Researcher: The target is a DUF2147 domain-containing protein from Ramlibacter, possibly just one domain of it. The site spans several strands and a tryptophan-bearing loop.

The target sequence is MRRLLALLLLACAGTAGAQAPCPEAWEVTTEQMLGVWHAQFAGEWDTTIVLLEKHPDYAGNFRGGVKRAGGVSQATGDVDEGDFTLEESADGVHITAAWIGEVVDGSCGKEIRGTWKADGAKEGKDFVLRKVTPAAPR

The starting nanobody, numbered sequentially rather than by an antibody scheme, is QVQLQESGGGLVEAGGSLRLSCLGSGLISRLYLRGWFRQAPGKEREFVASILLATGITNYADSVKGRFTISRDNAKNTVYLQMSSLKPEDTAVYYCAGASVYDPDVWGQGTQVTVSS

Co-folded model of the target and the binder:
Amino acid sequence: MRRLLALLLLACAGTAGAQAPCPEAWEVTTEQMLGVWHAQFAGEWDTTIVLLEKHPDYAGNFRGGVKRAGGVSQATGDVDEGDFTLEESADGVHITAAWIGEVVDGSCGKEIRGTWKADGAKEGKDFVLRKVTPAAPR
Amino acid sequence: QVQLQESGGGLVEAGGSLRLSCLGSGLISRLYLRGWFRQAPGKEREFVASILLATGITNYADSVKGRFTISRDNAKNTVYLQMSSLKPEDTAVYYCAGASVYDPDVWGQGTQVTVSS
Repeated sequence: MRRLLALLLLACAGTAGAQAPCPEAWEVTTEQMLGVWHAQFAGEWDTTIVLLEKHPDYAGNFRGGVKRAGGVSQATGDVDEGDFTLEESADGVHITAAWIGEVVDGSCGKEIRGTWKADGAKEGKDFVLRKVTPAAPR
Repeated sequence: QVQLQESGGGLVEAGGSLRLSCLGSGLISRLYLRGWFRQAPGKEREFVASILLATGITNYADSVKGRFTISRDNAKNTVYLQMSSLKPEDTAVYYCAGASVYDPDVWGQGTQVTVSS
């Protein structure tokens, strides 16, 4: 009796996060961030790809890489109450660039907006990250 | 692997309209982004417009906003560029392009657009 009510309450409470297919921006989890993202900079053909996977040592983080025409940099970051941070490194030690942004309200955790900045640069560039969903095969 | 073929170029008067098409063949499901570039004689190739194939979200160079519209028909593996209010400055070879996660960008051979004054 109490276990059935708890399952029903978890199903209802799941709309606030764990069971919802479309999380609120502040509810997005590390797990929901995993996958392939495209970076867009206004007025540019930008084919930069952000690849996020589970961090092997820290469950609250993701790691991955930033793929550009010239190669792939290493990256580590997190999402915390909708705040997105990703730091790039060429050698795994020194930060070469940072992505700082927020999950977009109403995007179901699939869009992030913010500023990318190379280390030592005076100004950053505004970005939109969108989760890549390849067109269905035909 | 992936091949892109432009069509629809030609000669048009200033103020006129033209529609370019870009047909994809081969492993086109690897593409997530398609778009258009142009190159005028003696100039570097420049970005014109792009579209995310899954969502239809677009991006435009400032010089063409409000005049050009990119669209796609995923069932026909085709991306379009509707050009309106054409100016002599739009004269160029137009290239379509595609991007995938793990492979280099793919380019068409180009189609000439000439806008007479």

Modeller: All structures and binding changes here are computed, with nothing measured in a lab. Binder residues Leu33, Phe37, Phe47, Ser50, Ala97 and Ala99 surround target Trp45, and binder Asp105 hydrogen-bonds to it. Each variant is compared with the parent, the best design so far.

Researcher: Ser29→His/Thr55→Glu/Ile57→Val: keep or toss? In CDR1, Ser29 grazes target Pro134 and Ala135. In CDR2, Thr55 has no steady contact and Ile57 rests on target Arg130.

Modeller: Keep; predicted binding improves, making this the parent. His29 grazes Ala135, Val57 still rests on Arg130, and Glu55 brushes target Lys131, Val132 and Thr133. An acid may suit that basic stretch, but no swap is isolated.

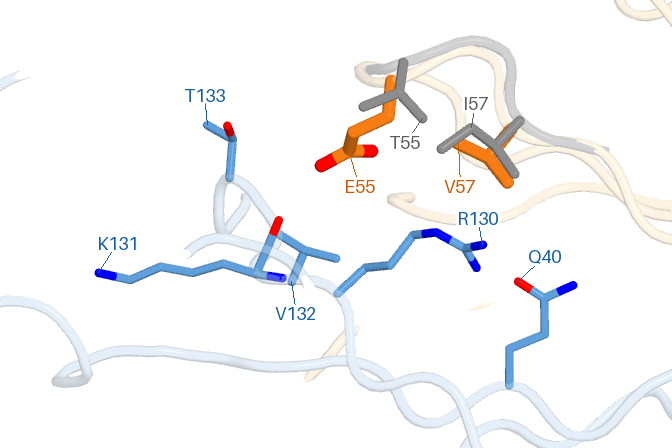
Ile57→Val and Thr55→Glu near target Gln40 and Arg130 through Thr133, with old side chains gray, new ones orange and target residues blue. Here and below, any dashes link polar atoms that lie close in one sampled model; the text goes by what most predictions agree on, which may be fewer bonds.

Researcher: Would His29→Ser/Arg34→Met/Glu55→Asn be preferred over the parent? His29 and Glu55 make those light contacts, and CDR1's Arg34 grazes target Trp45.

Modeller: No, the parent is predicted to bind better. Ser29 has no steady contact, Met34 grazes Trp45 and Asn55 brushes target Arg130. Losing the acid may matter, though such faint contacts explain little.

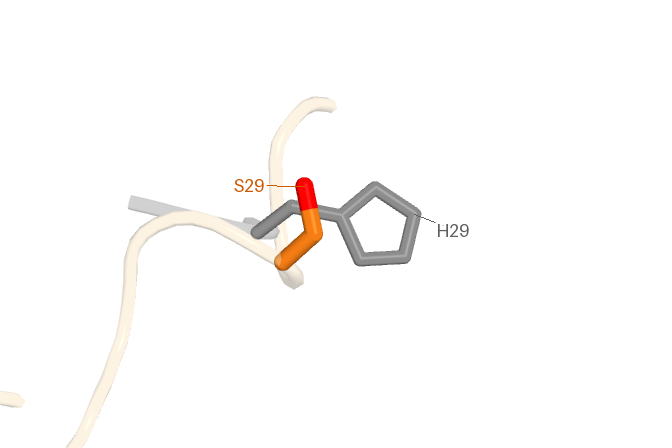
His29→Ser, with no target residue close enough to draw.

Researcher: How would His29→Phe/Arg30→Tyr change engagement? Both old residues skim target Ala135, and Arg30 also target Arg138.

Modeller: It greatly weakens predicted engagement. No reliable pose emerges, so whether two aromatics crowd the target's tail is a guess.

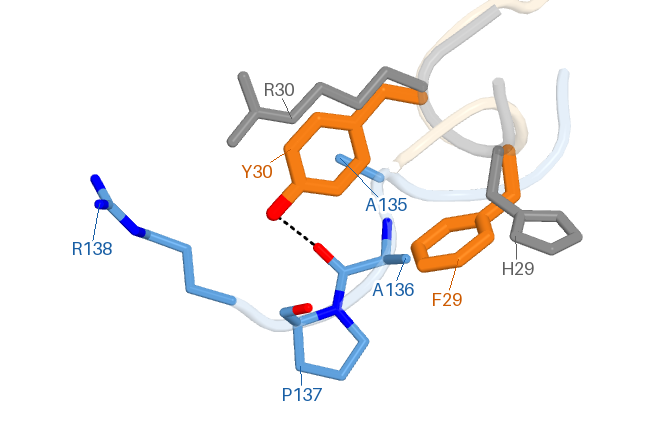
Arg30→Tyr and His29→Phe beside target Ala135 through Arg138.

Researcher: Which way does Leu33→Gly/Ala97→Val shift affinity? Leu33 in CDR1 and Ala97 in CDR3 both press against target Trp45.

Modeller: Sharply downward, as modelled, with no dependable placement. Glycine probably removes one wall of the tryptophan's pocket, while valine may intrude from another.

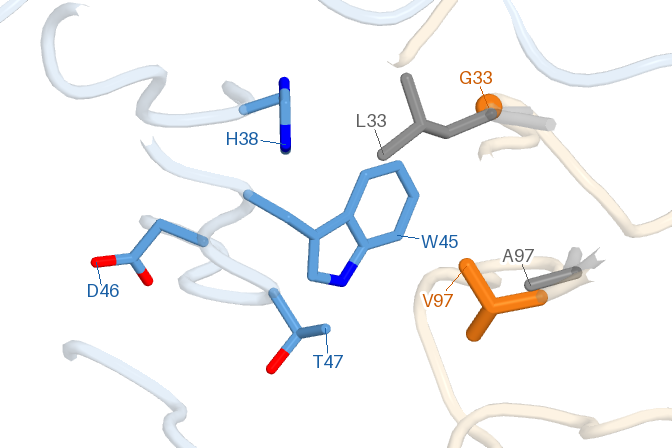
Leu33→Gly and Ala97→Val with target His38, Trp45, Asp46 and Thr47.

Researcher: Keep or toss Leu31→Phe/Tyr32→Val/Val57→Ile? Leu31 grazes target Ala135, Tyr32 lies against target His38 and Ile49, and Val57 against Arg130.

Modeller: Toss; predicted binding is far worse and the pose uncertain. The starting design accommodates Ile57, so suspicion falls on CDR1, perhaps on the loss of Tyr32's broad ring.

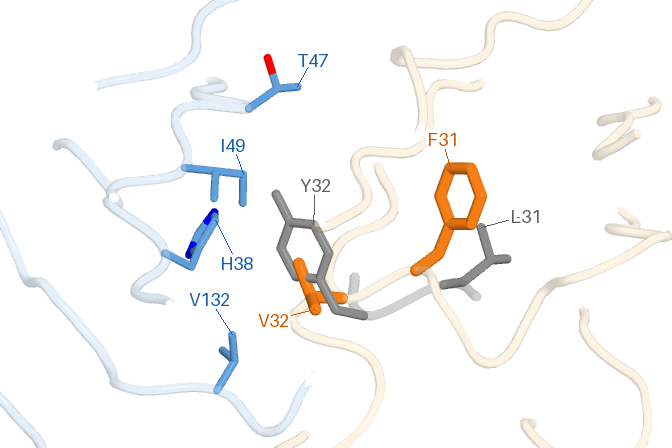
Tyr32→Val and Leu31→Phe near target His38, Thr47, Ile49 and Val132.

Researcher: Would Arg34→Gln/Val101→Thr beat the parent? Arg34 skims target Trp45. CDR3's Val101 sits on target Val36, and its backbone hydrogen-bonds to target Lys67.

Modeller: Yes, it is predicted to bind far better and becomes the parent. Gln34 still skims Trp45. Thr101 hydrogen-bonds to target His38 and sits against Ile49, while binder Leu52 and Val57 lose their packing on His38 and Arg130. Threonine keeps valine's shape but adds a hydroxyl, plausibly suiting this partly polar patch, though Gln34 may contribute.

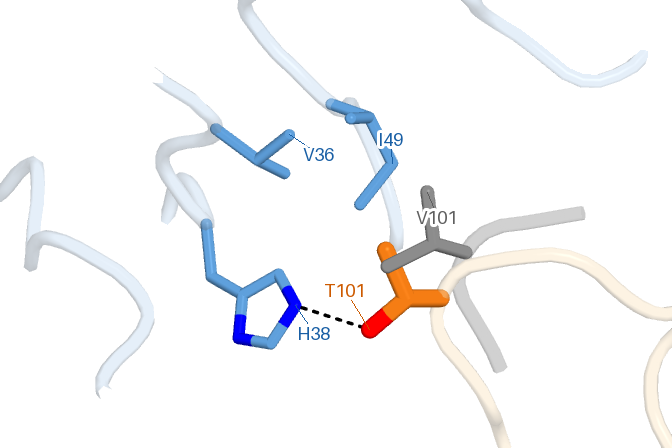
Val101→Thr with target Val36, His38 and Ile49.

Researcher: What does Val57→Asp/Tyr102→Val do to engagement? Val57 now only brushes target Gln40 and Arg130, and CDR3's Tyr102 brushes target Val36.

Modeller: Modelled engagement weakens greatly, even though Asp57 forms a salt bridge with Arg130. Val102 grazes target Lys67. Binder Tyr32 and Leu52 gain contacts, and Thr101 trades its His38 hydrogen bond for a backbone one to Lys67. That trade may cost more than the salt bridge earns.

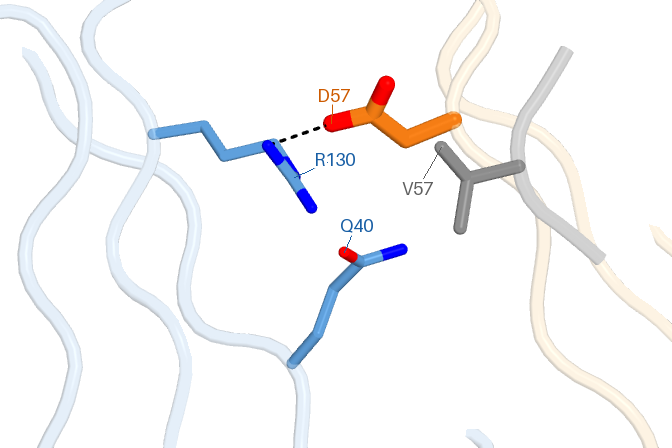
Val57→Asp with target Gln40 and Arg130.

Researcher: Predict the affinity shift for Tyr32→Asn/Gly98→Asp/Thr101→Ser. Tyr32 rests on target His38, and CDR3's Gly98 skims target Trp45. Thr101 bonds to His38 and touches Ile49.

Modeller: Downward; affinity likely drops steeply, and no pose is trustworthy. Serine keeps the hydroxyl, but the variant sheds a methyl and a ring, and may force a charge beside Trp45.

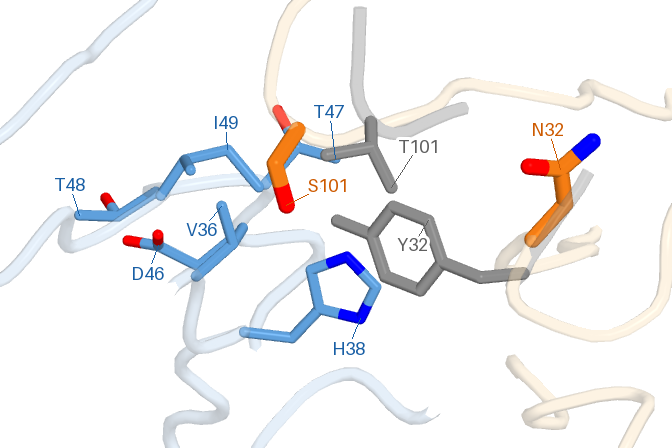
Thr101→Ser and Tyr32→Asn, laid onto the parent's pose near target Val36, His38, Thr47 and Ile49.

Researcher: Tyr32→Thr/Leu33→Tyr/Val57→Tyr: keep or toss? The old residues meet target His38, Trp45 and, lightly, Gln40 and Arg130, respectively.

Modeller: Toss; computed binding worsens greatly, without a convincing pose. Thr32 may cover too little, and Tyr33 may overfill the tryptophan pocket.

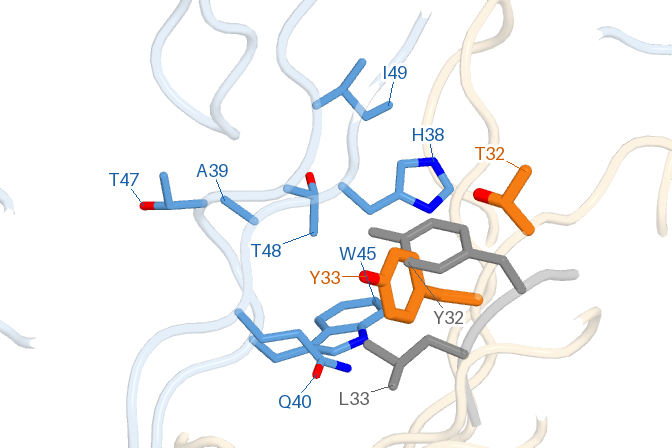
Leu33→Tyr and Tyr32→Thr near target His38, Gln40, Trp45 and Thr47.

Researcher: Would Tyr32→Phe/Thr101→Arg be preferred? Both old residues contact target His38, Thr101 through its hydrogen bond.

Modeller: No, the parent is predicted to bind far better, and the variant has no clear placement. Arginine may be too long for threonine's niche, although Tyr32's lost hydroxyl could also matter.

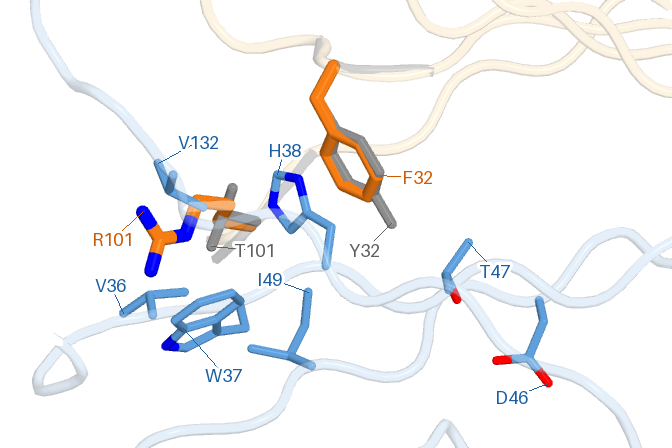
Tyr32→Phe and Thr101→Arg, laid onto the parent's pose near target Val36, His38 and Ile49.

Researcher: How would Gln34→Phe/Gly35→Phe/Glu55→Lys change engagement? Gln34 and Gly35 graze target Trp45, and Glu55 now lies against target Arg130.

Modeller: It weakens predicted engagement severely, leaving the pose unresolved. The rings may obstruct the pocket, and lysine could repel Arg130.

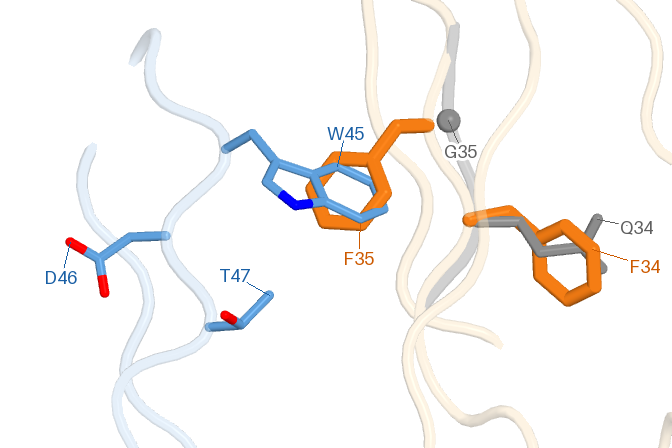
Gly35→Phe and Gln34→Phe, laid onto the parent's pose beside target Trp45, Asp46 and Thr47.

Researcher: Which way does affinity go with Leu33→Ile/Gly35→Leu/Ala99→Trp? All three old residues border target Trp45, and CDR3's Ala99 also meets target Thr47.

Modeller: Far downward in the prediction, with no reliable pose. Larger side chains at 35 and 99 probably take space that Trp45 needs.

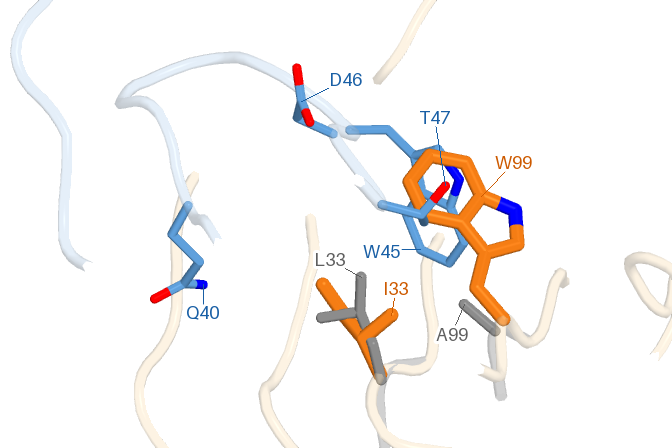
Ala99→Trp and Leu33→Ile, laid onto the parent's pose near target Gln40, Trp45 and Thr47.

Researcher: Keep or toss Leu33→Ala/Ala54→Tyr/Tyr102→Leu? Leu33 presses on target Trp45, CDR2's Ala54 has no steady partner, and Tyr102 grazes target Val36.

Modeller: Toss; expected binding is much worse and the placement doubtful. Smaller, larger and differently branched replacements for Leu33 all fare badly, suggesting a close fit, though each comes with other swaps.

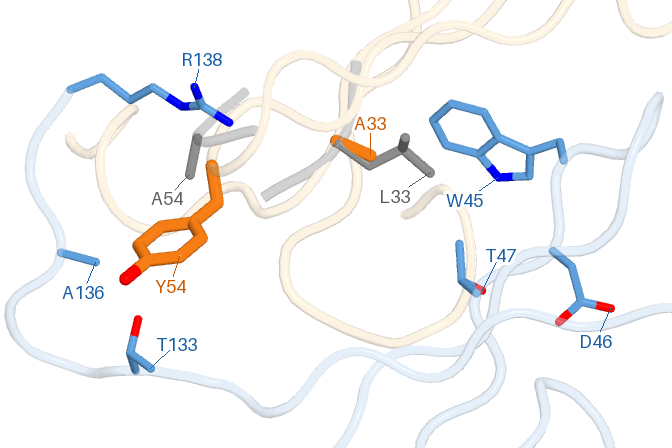
Ala54→Tyr and Leu33→Ala, laid onto the parent's pose near target Trp45, Thr47, Thr133 and Arg138.

Researcher: Would Tyr32→Lys/Asn59→Leu/Gly98→Trp be preferred? Tyr32 rests on target His38 and Gly98 skims Trp45. CDR2's Asn59 touches target Ala42 and hydrogen-bonds to the backbone of Phe41, Gly43 and Glu44.

Modeller: No, the prediction strongly favors the parent and gives no firm pose. Leucine's side chain cannot make those hydrogen bonds, which is one plausible cause among three substantial changes.

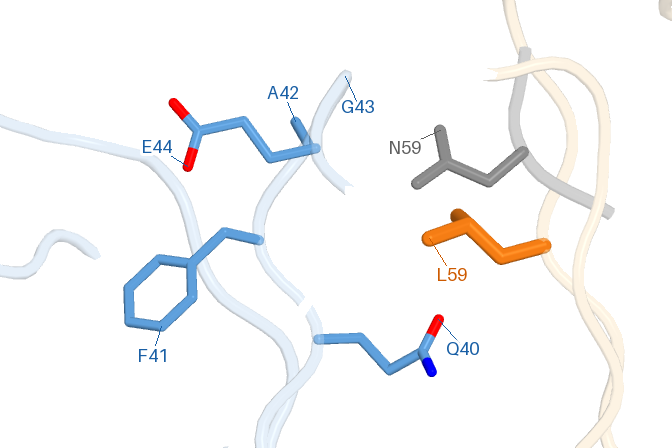
Asn59→Leu beside target Gln40 through Glu44.

Researcher: How would Asn59→Tyr/Gly98→Phe/Thr101→Ile affect engagement? Asn59 holds that target loop, Gly98 skims target Trp45, and Thr101 meets target His38 and Ile49.

Modeller: Predicted engagement falls greatly, and the pose shifts. Tyr59 lies on His38 and Gln40 and hydrogen-bonds to Arg130, Ile101 meets target Val36 and Pro134, and Phe98 has no steady contact. The binder gains contacts along the target's tail, but its Phe47 leaves Gly43 and Glu44, and its Ala97 leaves Trp45. The new contacts apparently cannot replace the grip on the loop.

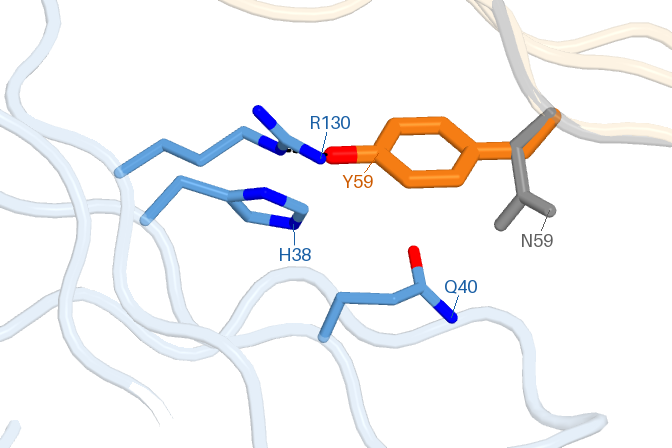
Asn59→Tyr, with the parent laid onto the new pose near target His38, Gln40 and Arg130.

Researcher: Predict the affinity shift for Ile28→Thr/Thr58→Pro/Asp103→Glu. None of these binder residues steadily touches the target.

Modeller: Upward; affinity likely rises, so this becomes the parent. The new residues lack steady contacts too. Proline might stiffen the end of CDR2, but the contacts don't explain the gain.

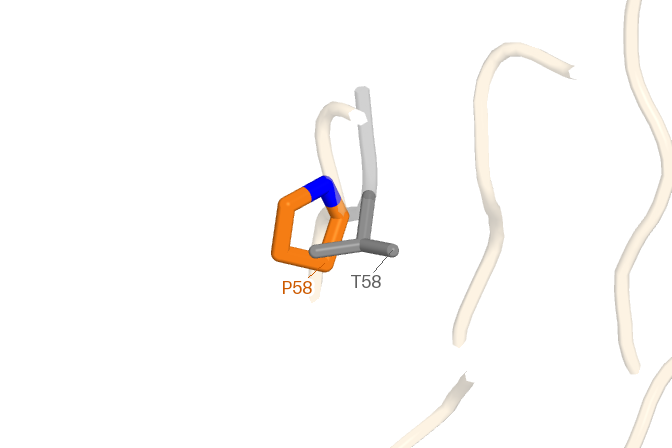
Thr58→Pro, with no target residue close enough to draw.

Researcher: Which design comes out best overall?

Modeller: That last one, with a confidently modelled interface and predicted binding far better than the start. It carries Ile28→Thr/Ser29→His/Arg34→Gln/Thr55→Glu/Ile57→Val/Thr58→Pro/Val101→Thr/Asp103→Glu.

Its sequence is QVQLQESGGGLVEAGGSLRLSCLGSGLTHRLYLQGWFRQAPGKEREFVASILLAEGVPNYADSVKGRFTISRDNAKNTVYLQMSSLKPEDTAVYYCAGASTYEPDVWGQGTQVTVSS

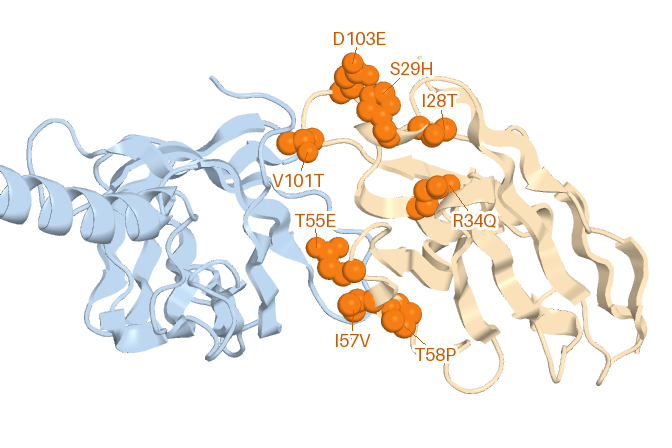
The whole final complex, target pale blue and binder pale orange, with side chains that differ from the start as orange spheres.

Researcher: What does this target want from a binder?

Modeller: The predictions favor a snug pocket for target Trp45: nonpolar Leu33, Phe37 and Phe47, small Ser50, Ala97 and Ala99, and a hydrogen bond from Asp105. They favor an amide at binder position 59 for the target loop's backbone, and Tyr32's ring plus Thr101's compact hydroxyl side chain against target His38. Binder Leu52 and acidic Glu55 lie against target Arg130.

They disfavor replacing binder Tyr32, Leu33 or Asn59, enlarging Gly35, Gly98 or the pocket's alanines, and gaining outlying contacts at the expense of central ones. Because the swaps come in groups, each position's individual role remains an inference.